# Side-chain swaps in a minibinder against a DUF4919 domain-containing protein

The target is a DUF4919 domain-containing protein.

Target sequence: MKKWLSLLLILFCFIKSQAQTVSYNDFKKLIPYLQAEDWKNAYRISSDLLSSSEKDTSDYRAIVLYANILSASGMVTQRLMTFEQLEKAISKYKGHKILFSSHPVTQKEGALNAVKFSDAKLAKDAFITATNKEGTYILCFENIIFKKPVNPASFGNSFVRCGGKIDKIEFNPNKSLIWITRLTIKDGFAGASD

Starting binder sequence: MSLAERLEKILDEKNGNVSEEDYREAARIALRYYGVDPDSPEVSEEMLKDLADLVGFSYENGMFNEEFEKFIVKRFLGR

The two are predicted to dock like this:
């Protein structure tokens, strides 16, 4: 019994150590780098978290995935990564769950860092133009195709967070640095994020 | 007429046959609209390429509006 119990404890520890999940404290480590637009360190840290959490379906992993893509795109604007390197780094995330940043709602096409719903009452999709802090580079165009149509009026004046599963990842074909990445999201959803 | 309206009208007249050169010419028009001589030394080839790409992207995605104009002023003119 003692030998079998020790073997079971070792197997339990081994199994547990391979099943990593992203915690709030893990995500919290990224916040200073994202706020500073230190894309290189934010990319490195988020990459480590993603590689150790491949089976994790939590919201925190989904947020870290967005931070990773945003940081890689930011590195391209700083000439620290090429478009070829970006494609190799993030194309593997097709089919993964992602959660975007919280944004105000807008009615204007192409408004920066705001959610444009396709309809005022029964929106089948939404679009976000995500930029760097200064608003001089477009890091990611985000097209969210909702699983169920969304009524934007239900959010009132609240900020909104969108998410879903990555369906397509595209890069600027002209390779200028003015815009970097375009994401198309399926099975999308939106919610008030006060 | 706003810059966005002027550029959209010019590009619409190409009837879907918009070339890279057309976007470049539209970028030059945008610079002139803001009082910048597109042939001056302060307008680099990289600047003109970036602006042309922004114009093309905005046109192809229906994003010609006042936010497009504000982005041009901020990104390219530092205003």
């Amino acid at each position: 019994m003692k030998k079998w119990l020790s073997l079971l404890l070792i197997l339990f520890c081994f199994i547990k150590s391979q099943a990593q999940t992203v915690s709030y404290n893990d995500f919290k480590k990224l916040i200073p780098y994202l706020q500073a637009e230190d894309w290189k360190n934010a990319y490195r840290i988020s990459s480590d978290l993603l590689s150790s959490s491949e089976k994790d379906t939590s919201d925190y992993r989904a947020i870290v995935l967005y931070a990773n893509i945003l940081s890689a795109s930011g590195m391209v604007t700083q000439r620290l990564m090429t478009f070829e390197q970006l494609e190799k780094a993030i194309s593997k995330y097709k089919g993964h769950k992602i959660l975007f940043s919280s944004h105000p709602v807008t009615q204007k096409e192409g408004a920066l860092n705001a959610v444009k719903f396709s309809d005022a009452k029964l929106a089948k999709d939404a679009f976000i133009t995500a930029t760097n802090k200064e608003g001089t580079y477009i890091l990611c165009f985000e097209n969210i195709i909702f699983k169920k149509p969304v009524n934007p009026a239900s959010f009132g004046n609240s900020f909104v967070r969108c998410g879903g599963k990555i369906d397509k990842i595209e890069f600027n074909p002209n390779k200028s640095l003015i815009w970097i990445t375009r994401l198309t999201i399926k099975d999308g959803f939106a919610g008030a994020s006060d | 007429m706003s810059l966005a309206e002027r550029l959209e009208k010019i590009l619409d007249e190409k009837n879907g046959n918009v070339s890279e050169e057309d976007y470049r010419e539209a970028a030059r028009i945008a610079l002139r609209y803001y009082g910048v001589d597109p042939d001056s030394p302060e307008v680099s080839e990289e600047m003109l390429k970036d602006l042309a790409d922004l114009v093309g992207f905005s046109y192809e995605n229906g994003m010609f509006n006042e936010e497009f104009e504000k982005f041009i002023v901020k990104r390219f003119l530092g205003r």

All structures here are computed, and each outcome comes from comparing predicted interfaces rather than from measurement.

## Asp50Leu, Gly56Arg and Phe71Lys

Problem: What happens when the binder takes Asp50Leu and Gly56Arg in helix 3, plus Phe71Lys in helix 4?

Solution: This mutant ranks far lower than the starting design, which stays. Originally, Phe71 rests against target Gly135, Thr136, Tyr137, Ile138 and Ile178, Asp50 grazes the target, and Gly56 makes no lasting contact. The mutant cannot be placed reliably. Putting a charge where the ring sat may be costly, but the swaps are not separated here.

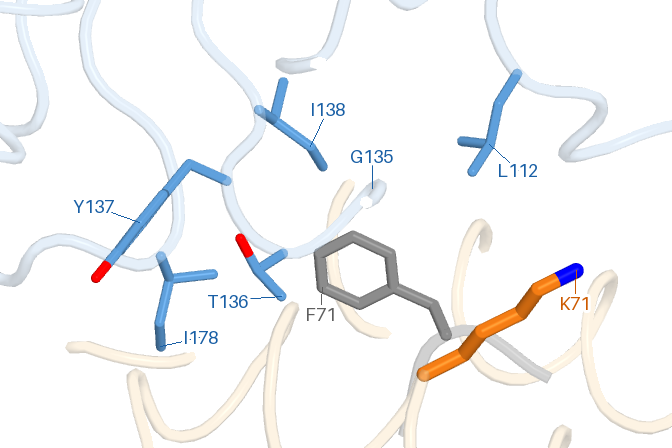
Phe71Lys, with the old side chain in gray, the new in orange, and target residues including Tyr137, Ile138 and Ile178 in blue. These views use one predicted model apiece and draw its polar contacts as dashes; some don't hold up in repeat predictions, and the text doesn't count them.

## Lys49His

Problem: How does Lys49His in helix 3 fare?

Solution: It ranks higher and becomes the best design so far. Lys49 has no steady partner, whereas histidine lies against target Ser176. Its compact ring may settle beside this polar loop more easily than a long, flexible lysine.

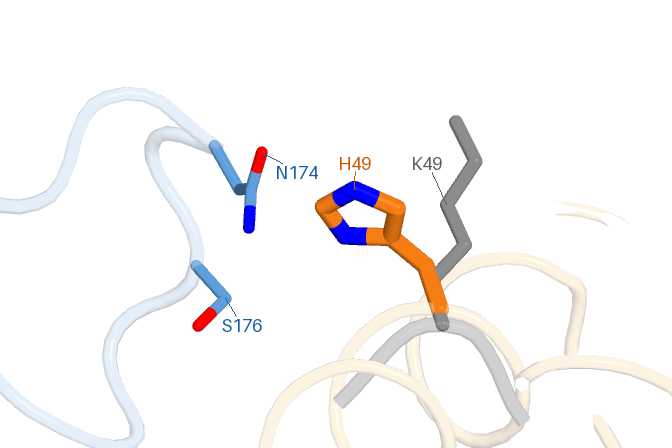
Lys49His beside target Asn174 and Ser176.

## Phe71Ser

Problem: What does Phe71Ser do in helix 4?

Solution: It is predicted to destabilize the complex greatly and is discarded. The ring that covers target residues Gly135 to Ile138 and Ile178 is gone, and no dependable binding arrangement emerges. Serine is probably too small and polar to replace that packing.

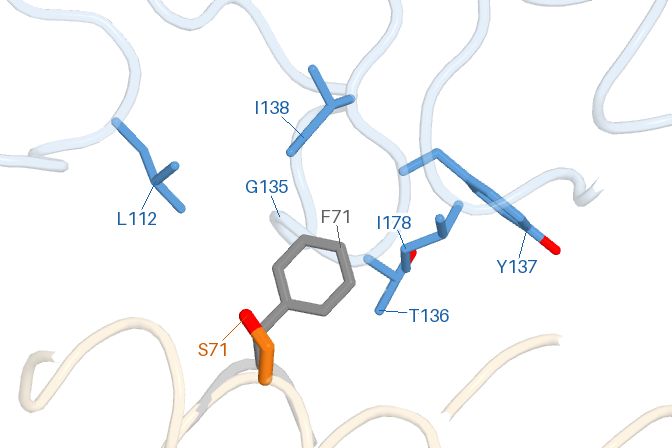
Phe71Ser with target Leu112, Gly135 to Ile138, and Ile178.

## Arg75Leu

Problem: What follows from Arg75Leu in helix 4?

Solution: The mutant ranks far lower, so arginine stays. Arg75 hydrogen-bonds to the backbone of target Thr136 and lies along Thr136, Tyr137 and Ile178. With leucine, the binder's placement is uncertain, perhaps because this shorter side chain cannot donate that bond.

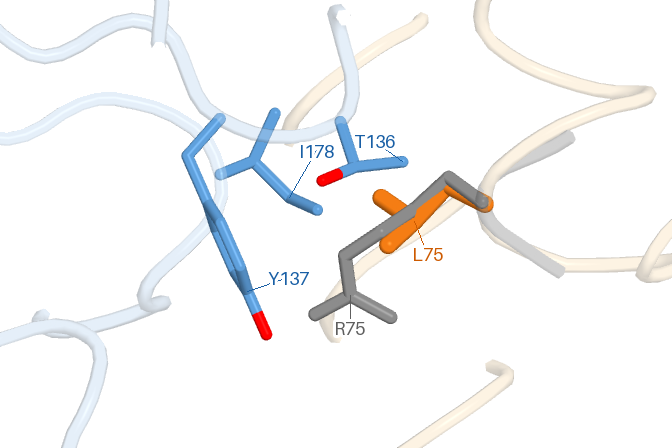
Arg75Leu near target Thr136, Tyr137 and Ile178.

## Asp53Met

Problem: How does helix 3 respond to Asp53Met?

Solution: The swap is expected to hurt badly and is dropped. Asp53 hydrogen-bonds to target Asn172, Asn174 and Ser176, while the mutant finds no convincing position. A carboxylate suits these amide and hydroxyl groups, and largely nonpolar methionine presumably cannot sustain the network.

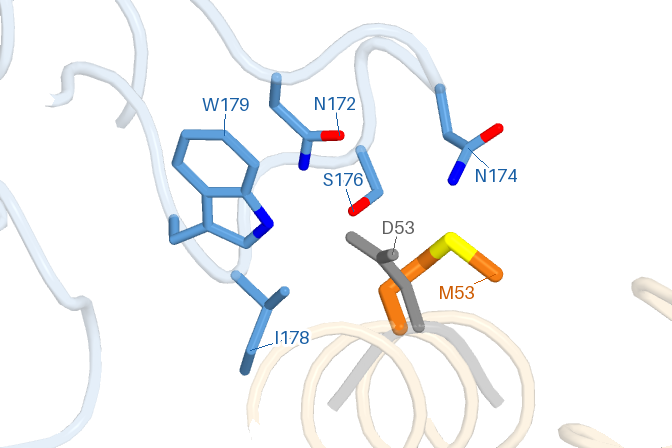
Asp53Met among target Asn172, Asn174, Ser176, Ile178 and Trp179.

## Glu46Asp

Problem: What is the effect of Glu46Asp in helix 3?

Solution: It ranks lower, and glutamate is retained. Glu46 forms a salt bridge with target Arg79, but aspartate holds no lasting contact. The charge is the same, so the likely cause is a side chain one carbon too short.

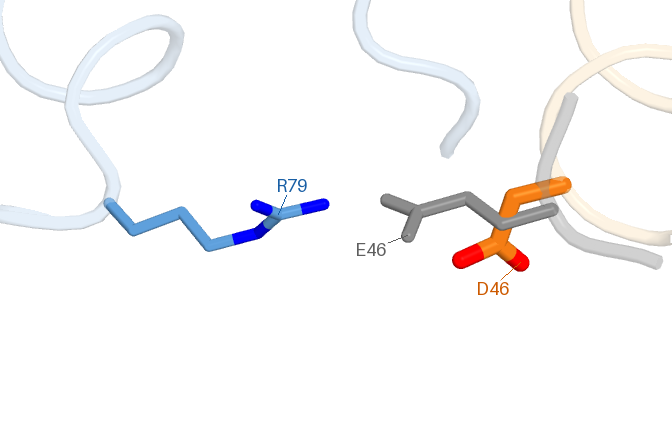
Glu46Asp opposite target Arg79.

## Glu8Leu

Problem: Where does Glu8Leu in helix 1 rank?

Solution: It ranks higher and is carried forward with His49. Neither residue engages the target, so contacts do not explain the gain. Leucine might support the binder's own fold.

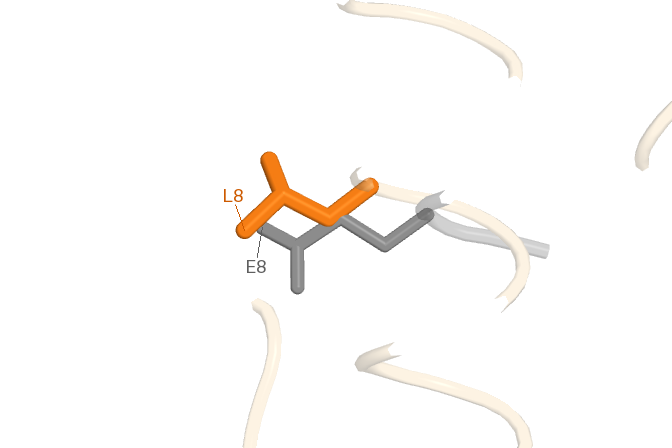
Glu8Leu, with no target residue near enough to draw.

## Glu25Asp

Problem: What comes of Glu25Asp in helix 2?

Solution: The ranking is essentially unchanged, and the swap is not adopted. Neither acid has a steady target partner. Elsewhere, binder Asp50 gains packing against target Ile178, while binder Asp53 loses a hydrogen bond to target Trp179 present in the best design so far.

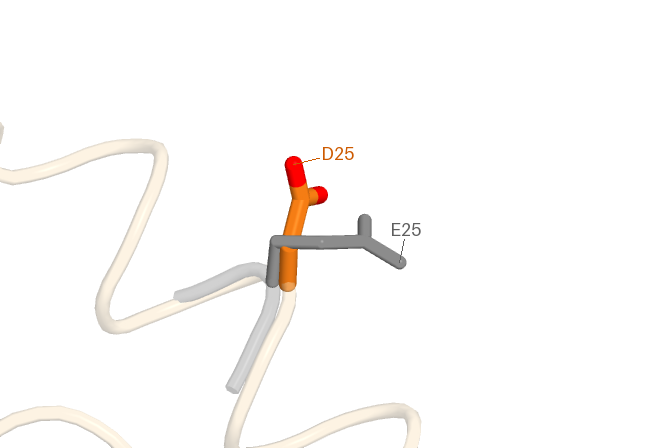
Glu25Asp, with no target residue in drawing range.

## Glu66Pro, Phe71Leu and Arg75Lys

Problem: How do Glu66Pro, Phe71Leu and Arg75Lys act together in helix 4?

Solution: They are predicted to destabilize the complex severely, and none is kept. Beforehand, Glu66 pairs with target Lys108, Phe71 covers the patch around target Ile138, and Arg75 bonds to the backbone of target Thr136. Afterward, the binder has no reliable placement. Proline may disturb the helix and the other replacements may fit less well, but no single swap can be blamed.

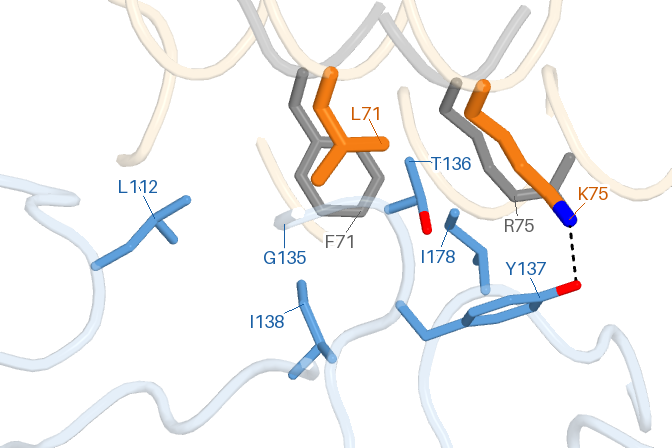
Phe71Leu and Arg75Lys with target Leu112, Gly135 to Ile138, and Ile178.

## His49Lys

Problem: What happens when His49Lys restores the original helix 3 residue?

Solution: The mutant ranks lower, so histidine remains. In the best design so far, His49 touches target Ser176 and hydrogen-bonds to the backbone of target Asn174. Lysine only brushes Asn174, and binder Asp53 loses its bond to target Trp179. This agrees with the earlier gain from histidine.

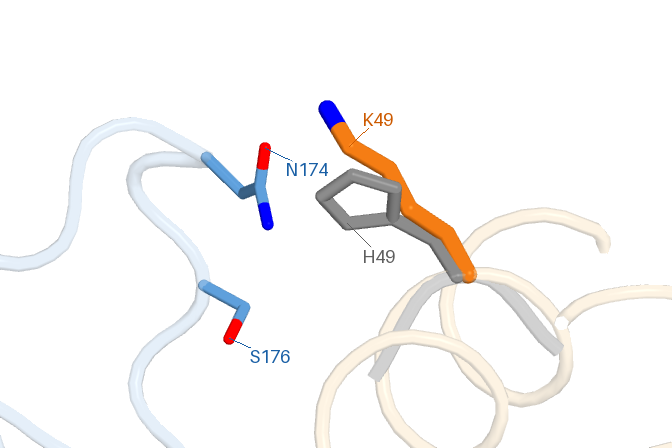
His49Lys beside target Asn174 and Ser176.

## Asp50Leu

Problem: What does Asp50Leu in helix 3 do alone?

Solution: It is expected to hurt greatly and is set aside. Asp50 only skims target Ser176, Leu177 and Ile178, yet the leucine mutant has no well-defined position. Such light contacts do not explain so large a loss. The result does show that the opening triple mutant's decline need not come from Phe71Lys alone.

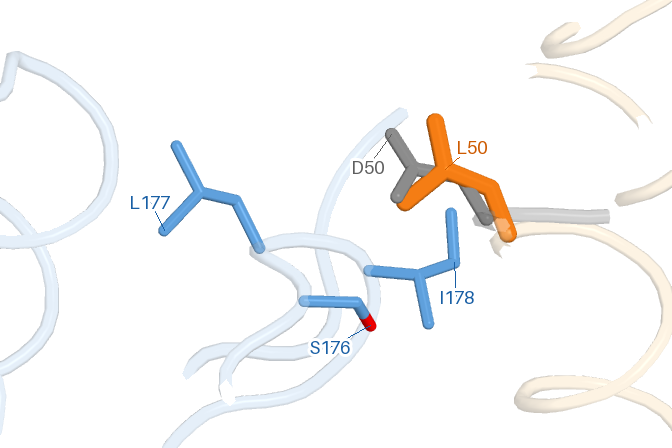
Asp50Leu near target Ser176, Leu177 and Ile178.

## Asp50Ala, Asn65Phe and Phe76Leu

Problem: How does a mutant with Asp50Ala in helix 3, Asn65Phe in the following loop and Phe76Leu in helix 4 compare?

Solution: It ranks far lower and is discarded. Before the swaps, Asn65 hydrogen-bonds to the backbone of target Glu109, Phe76 leans on target Ile178, and Asp50 lightly meets the same loop as Phe76. No trustworthy arrangement is predicted afterward. Losing the bond, the ring or the acid could each contribute.

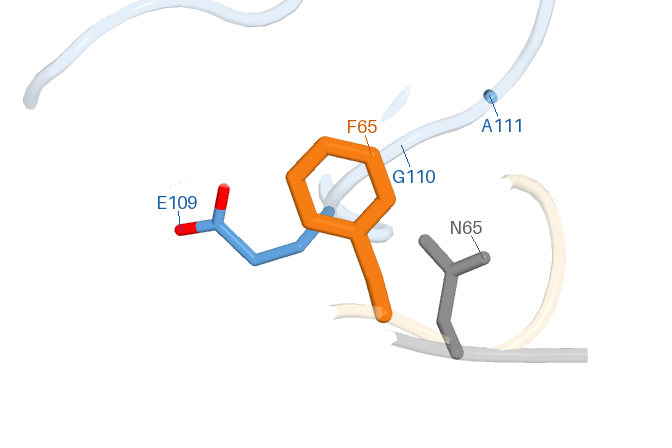
Asn65Phe beside target Glu109, Gly110 and Ala111.

## Ile72Leu

Problem: What results from Ile72Leu in helix 4?

Solution: The swap is predicted to stabilize the complex and joins His49 and Leu8. Neither side chain contacts the target steadily. Binder Asp50 gains packing against target Ile178, while binder Asp53, Met63 and Lys74 lose contacts with target Trp179, Thr129 and Glu134, respectively. These shifts do not clearly explain the gain, though leucine's greater preference for helices might.

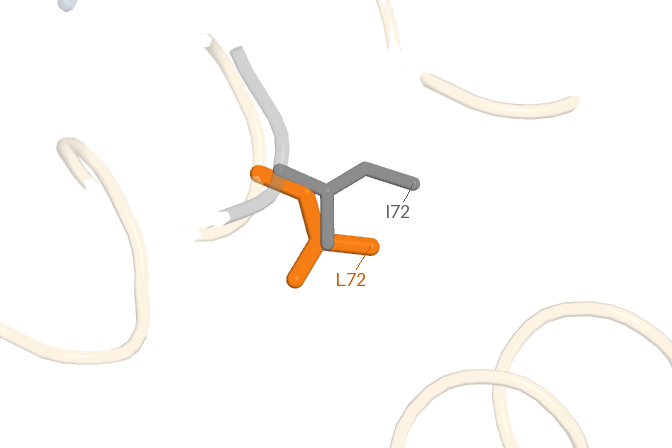
Ile72Leu, with no target residue close enough to show.

## Ile10Val

Problem: How does Ile10Val in helix 1 fare?

Solution: It ranks far lower, and isoleucine stays. Neither residue holds onto the target, and binder Met63 and Lys74 actually regain packing against target Thr129 and Glu134. The contacts leave the loss unexplained; the smaller valine may loosen the binder's interior.

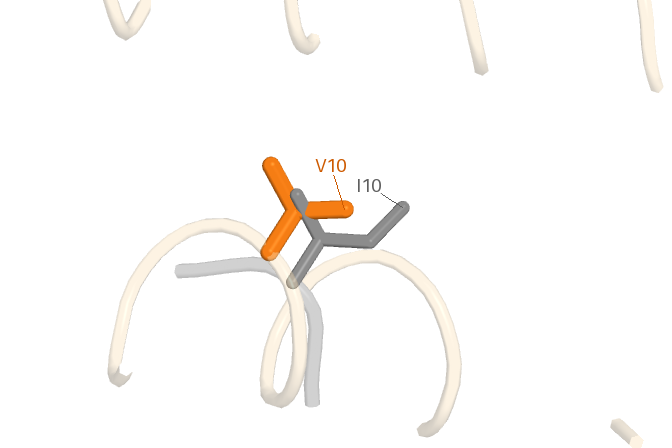
Ile10Val, with no target residue nearby to draw.

## Ile29Leu

Problem: What is the effect of Ile29Leu in helix 2?

Solution: The swap is expected to hurt and is not kept. Position 29 has no lasting target contact before or after, so the interface offers no explanation. Different branching could alter how the binder's helices fit together.

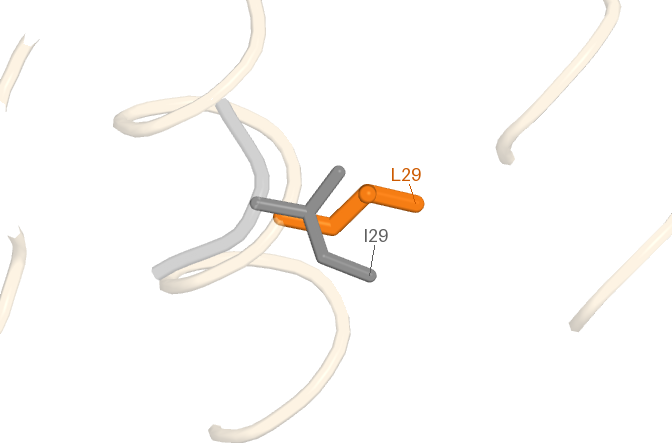
Ile29Leu, with no target residue within drawing distance.

## Glu20Arg, Glu25Asp and Gly78Arg

Problem: What happens with Glu20Arg and Glu25Asp in helix 2, plus Gly78Arg in the terminal loop?

Solution: This mutant ranks higher, and all three swaps are carried forward. Glu20 merely grazes target Asn174, whereas Arg20 lies against it and forms a hydrogen bond. Positions 25 and 78 make no steady target contact either way. Arginine's reach and donor groups make Arg20 a plausible contributor, especially as Glu25Asp alone is neutral in an earlier design, but no mutant isolates it.

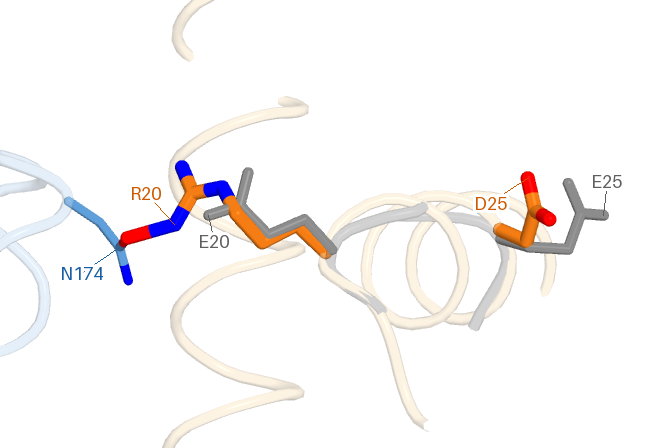
Glu20Arg and Glu25Asp, shown with target Asn174.

## Phe71His

Problem: Where does Phe71His in helix 4 rank?

Solution: It ranks far lower, so phenylalanine is retained. Histidine still meets target Thr136 and Ile138 but gives up Gly135, Tyr137 and Ile178. It hydrogen-bonds to the Thr136 backbone, while binder Arg75 loses its own bond there. Binder Asn61 gains a bond to target Arg182, and binder Met63 gains packing against target Thr129. These additions apparently cannot replace a broad, nonpolar ring and the arginine's bond.

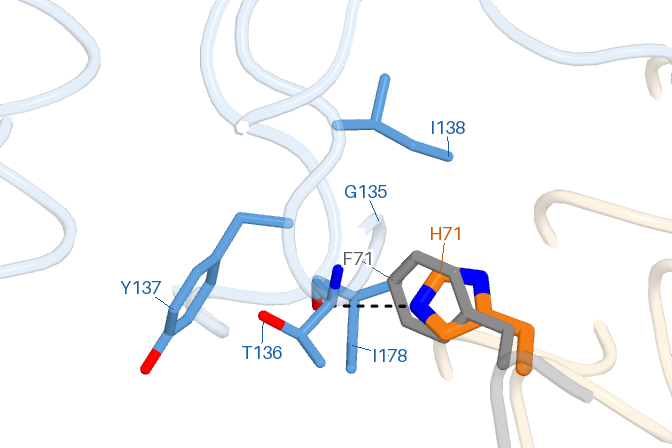
Phe71His against target Gly135 to Ile138 and Ile178.

## The final design

The overall best carries Glu8Leu, Glu20Arg, Glu25Asp, Lys49His, Ile72Leu and Gly78Arg. It ranks far higher than the start, and its interface is predicted with confidence.

Final binder sequence: MSLAERLLKILDEKNGNVSREDYRDAARIALRYYGVDPDSPEVSEEMLHDLADLVGFSYENGMFNEEFEKFLVKRFLRR

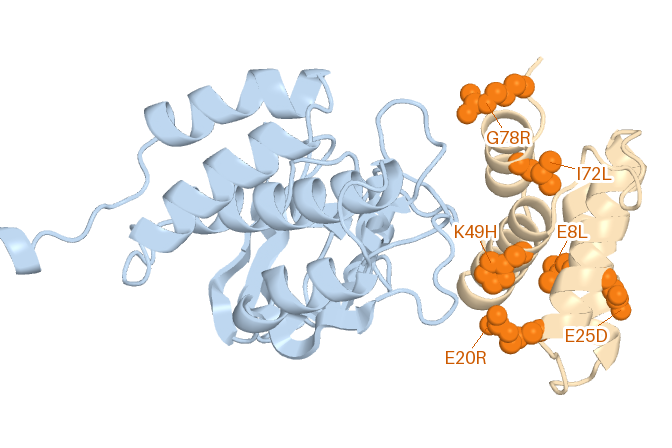
The whole final complex, with the target pale blue, the binder pale orange, and side chains that differ from the start as orange spheres.

## What does this target want from a binder?

The predictions favor nonpolar packing around target Ile138 and Ile178. Binder Phe71 appears central, since serine and histidine each rank far lower, and Leu54, Phe57 and Phe76 extend the patch. Beside it, position 75 favors arginine, which combines packing with a bond to the backbone of target Thr136.

The target loop from Asn172 to Ser176 favors hydrogen-bonding partners: binder Asp53, His49 and possibly Arg20. Target Arg79 favors an acid with the reach of binder Glu46. Binder Glu66 and Glu67 pair with target Lys108, though neither is tested alone.

The predictions argue against nonpolar replacements for binder Asp50, Asp53 or Arg75, and against shortening Glu46. Away from the interface, they favor Leu8, Leu72, Ile10 and Ile29, so even a conservative swap there should not be assumed harmless.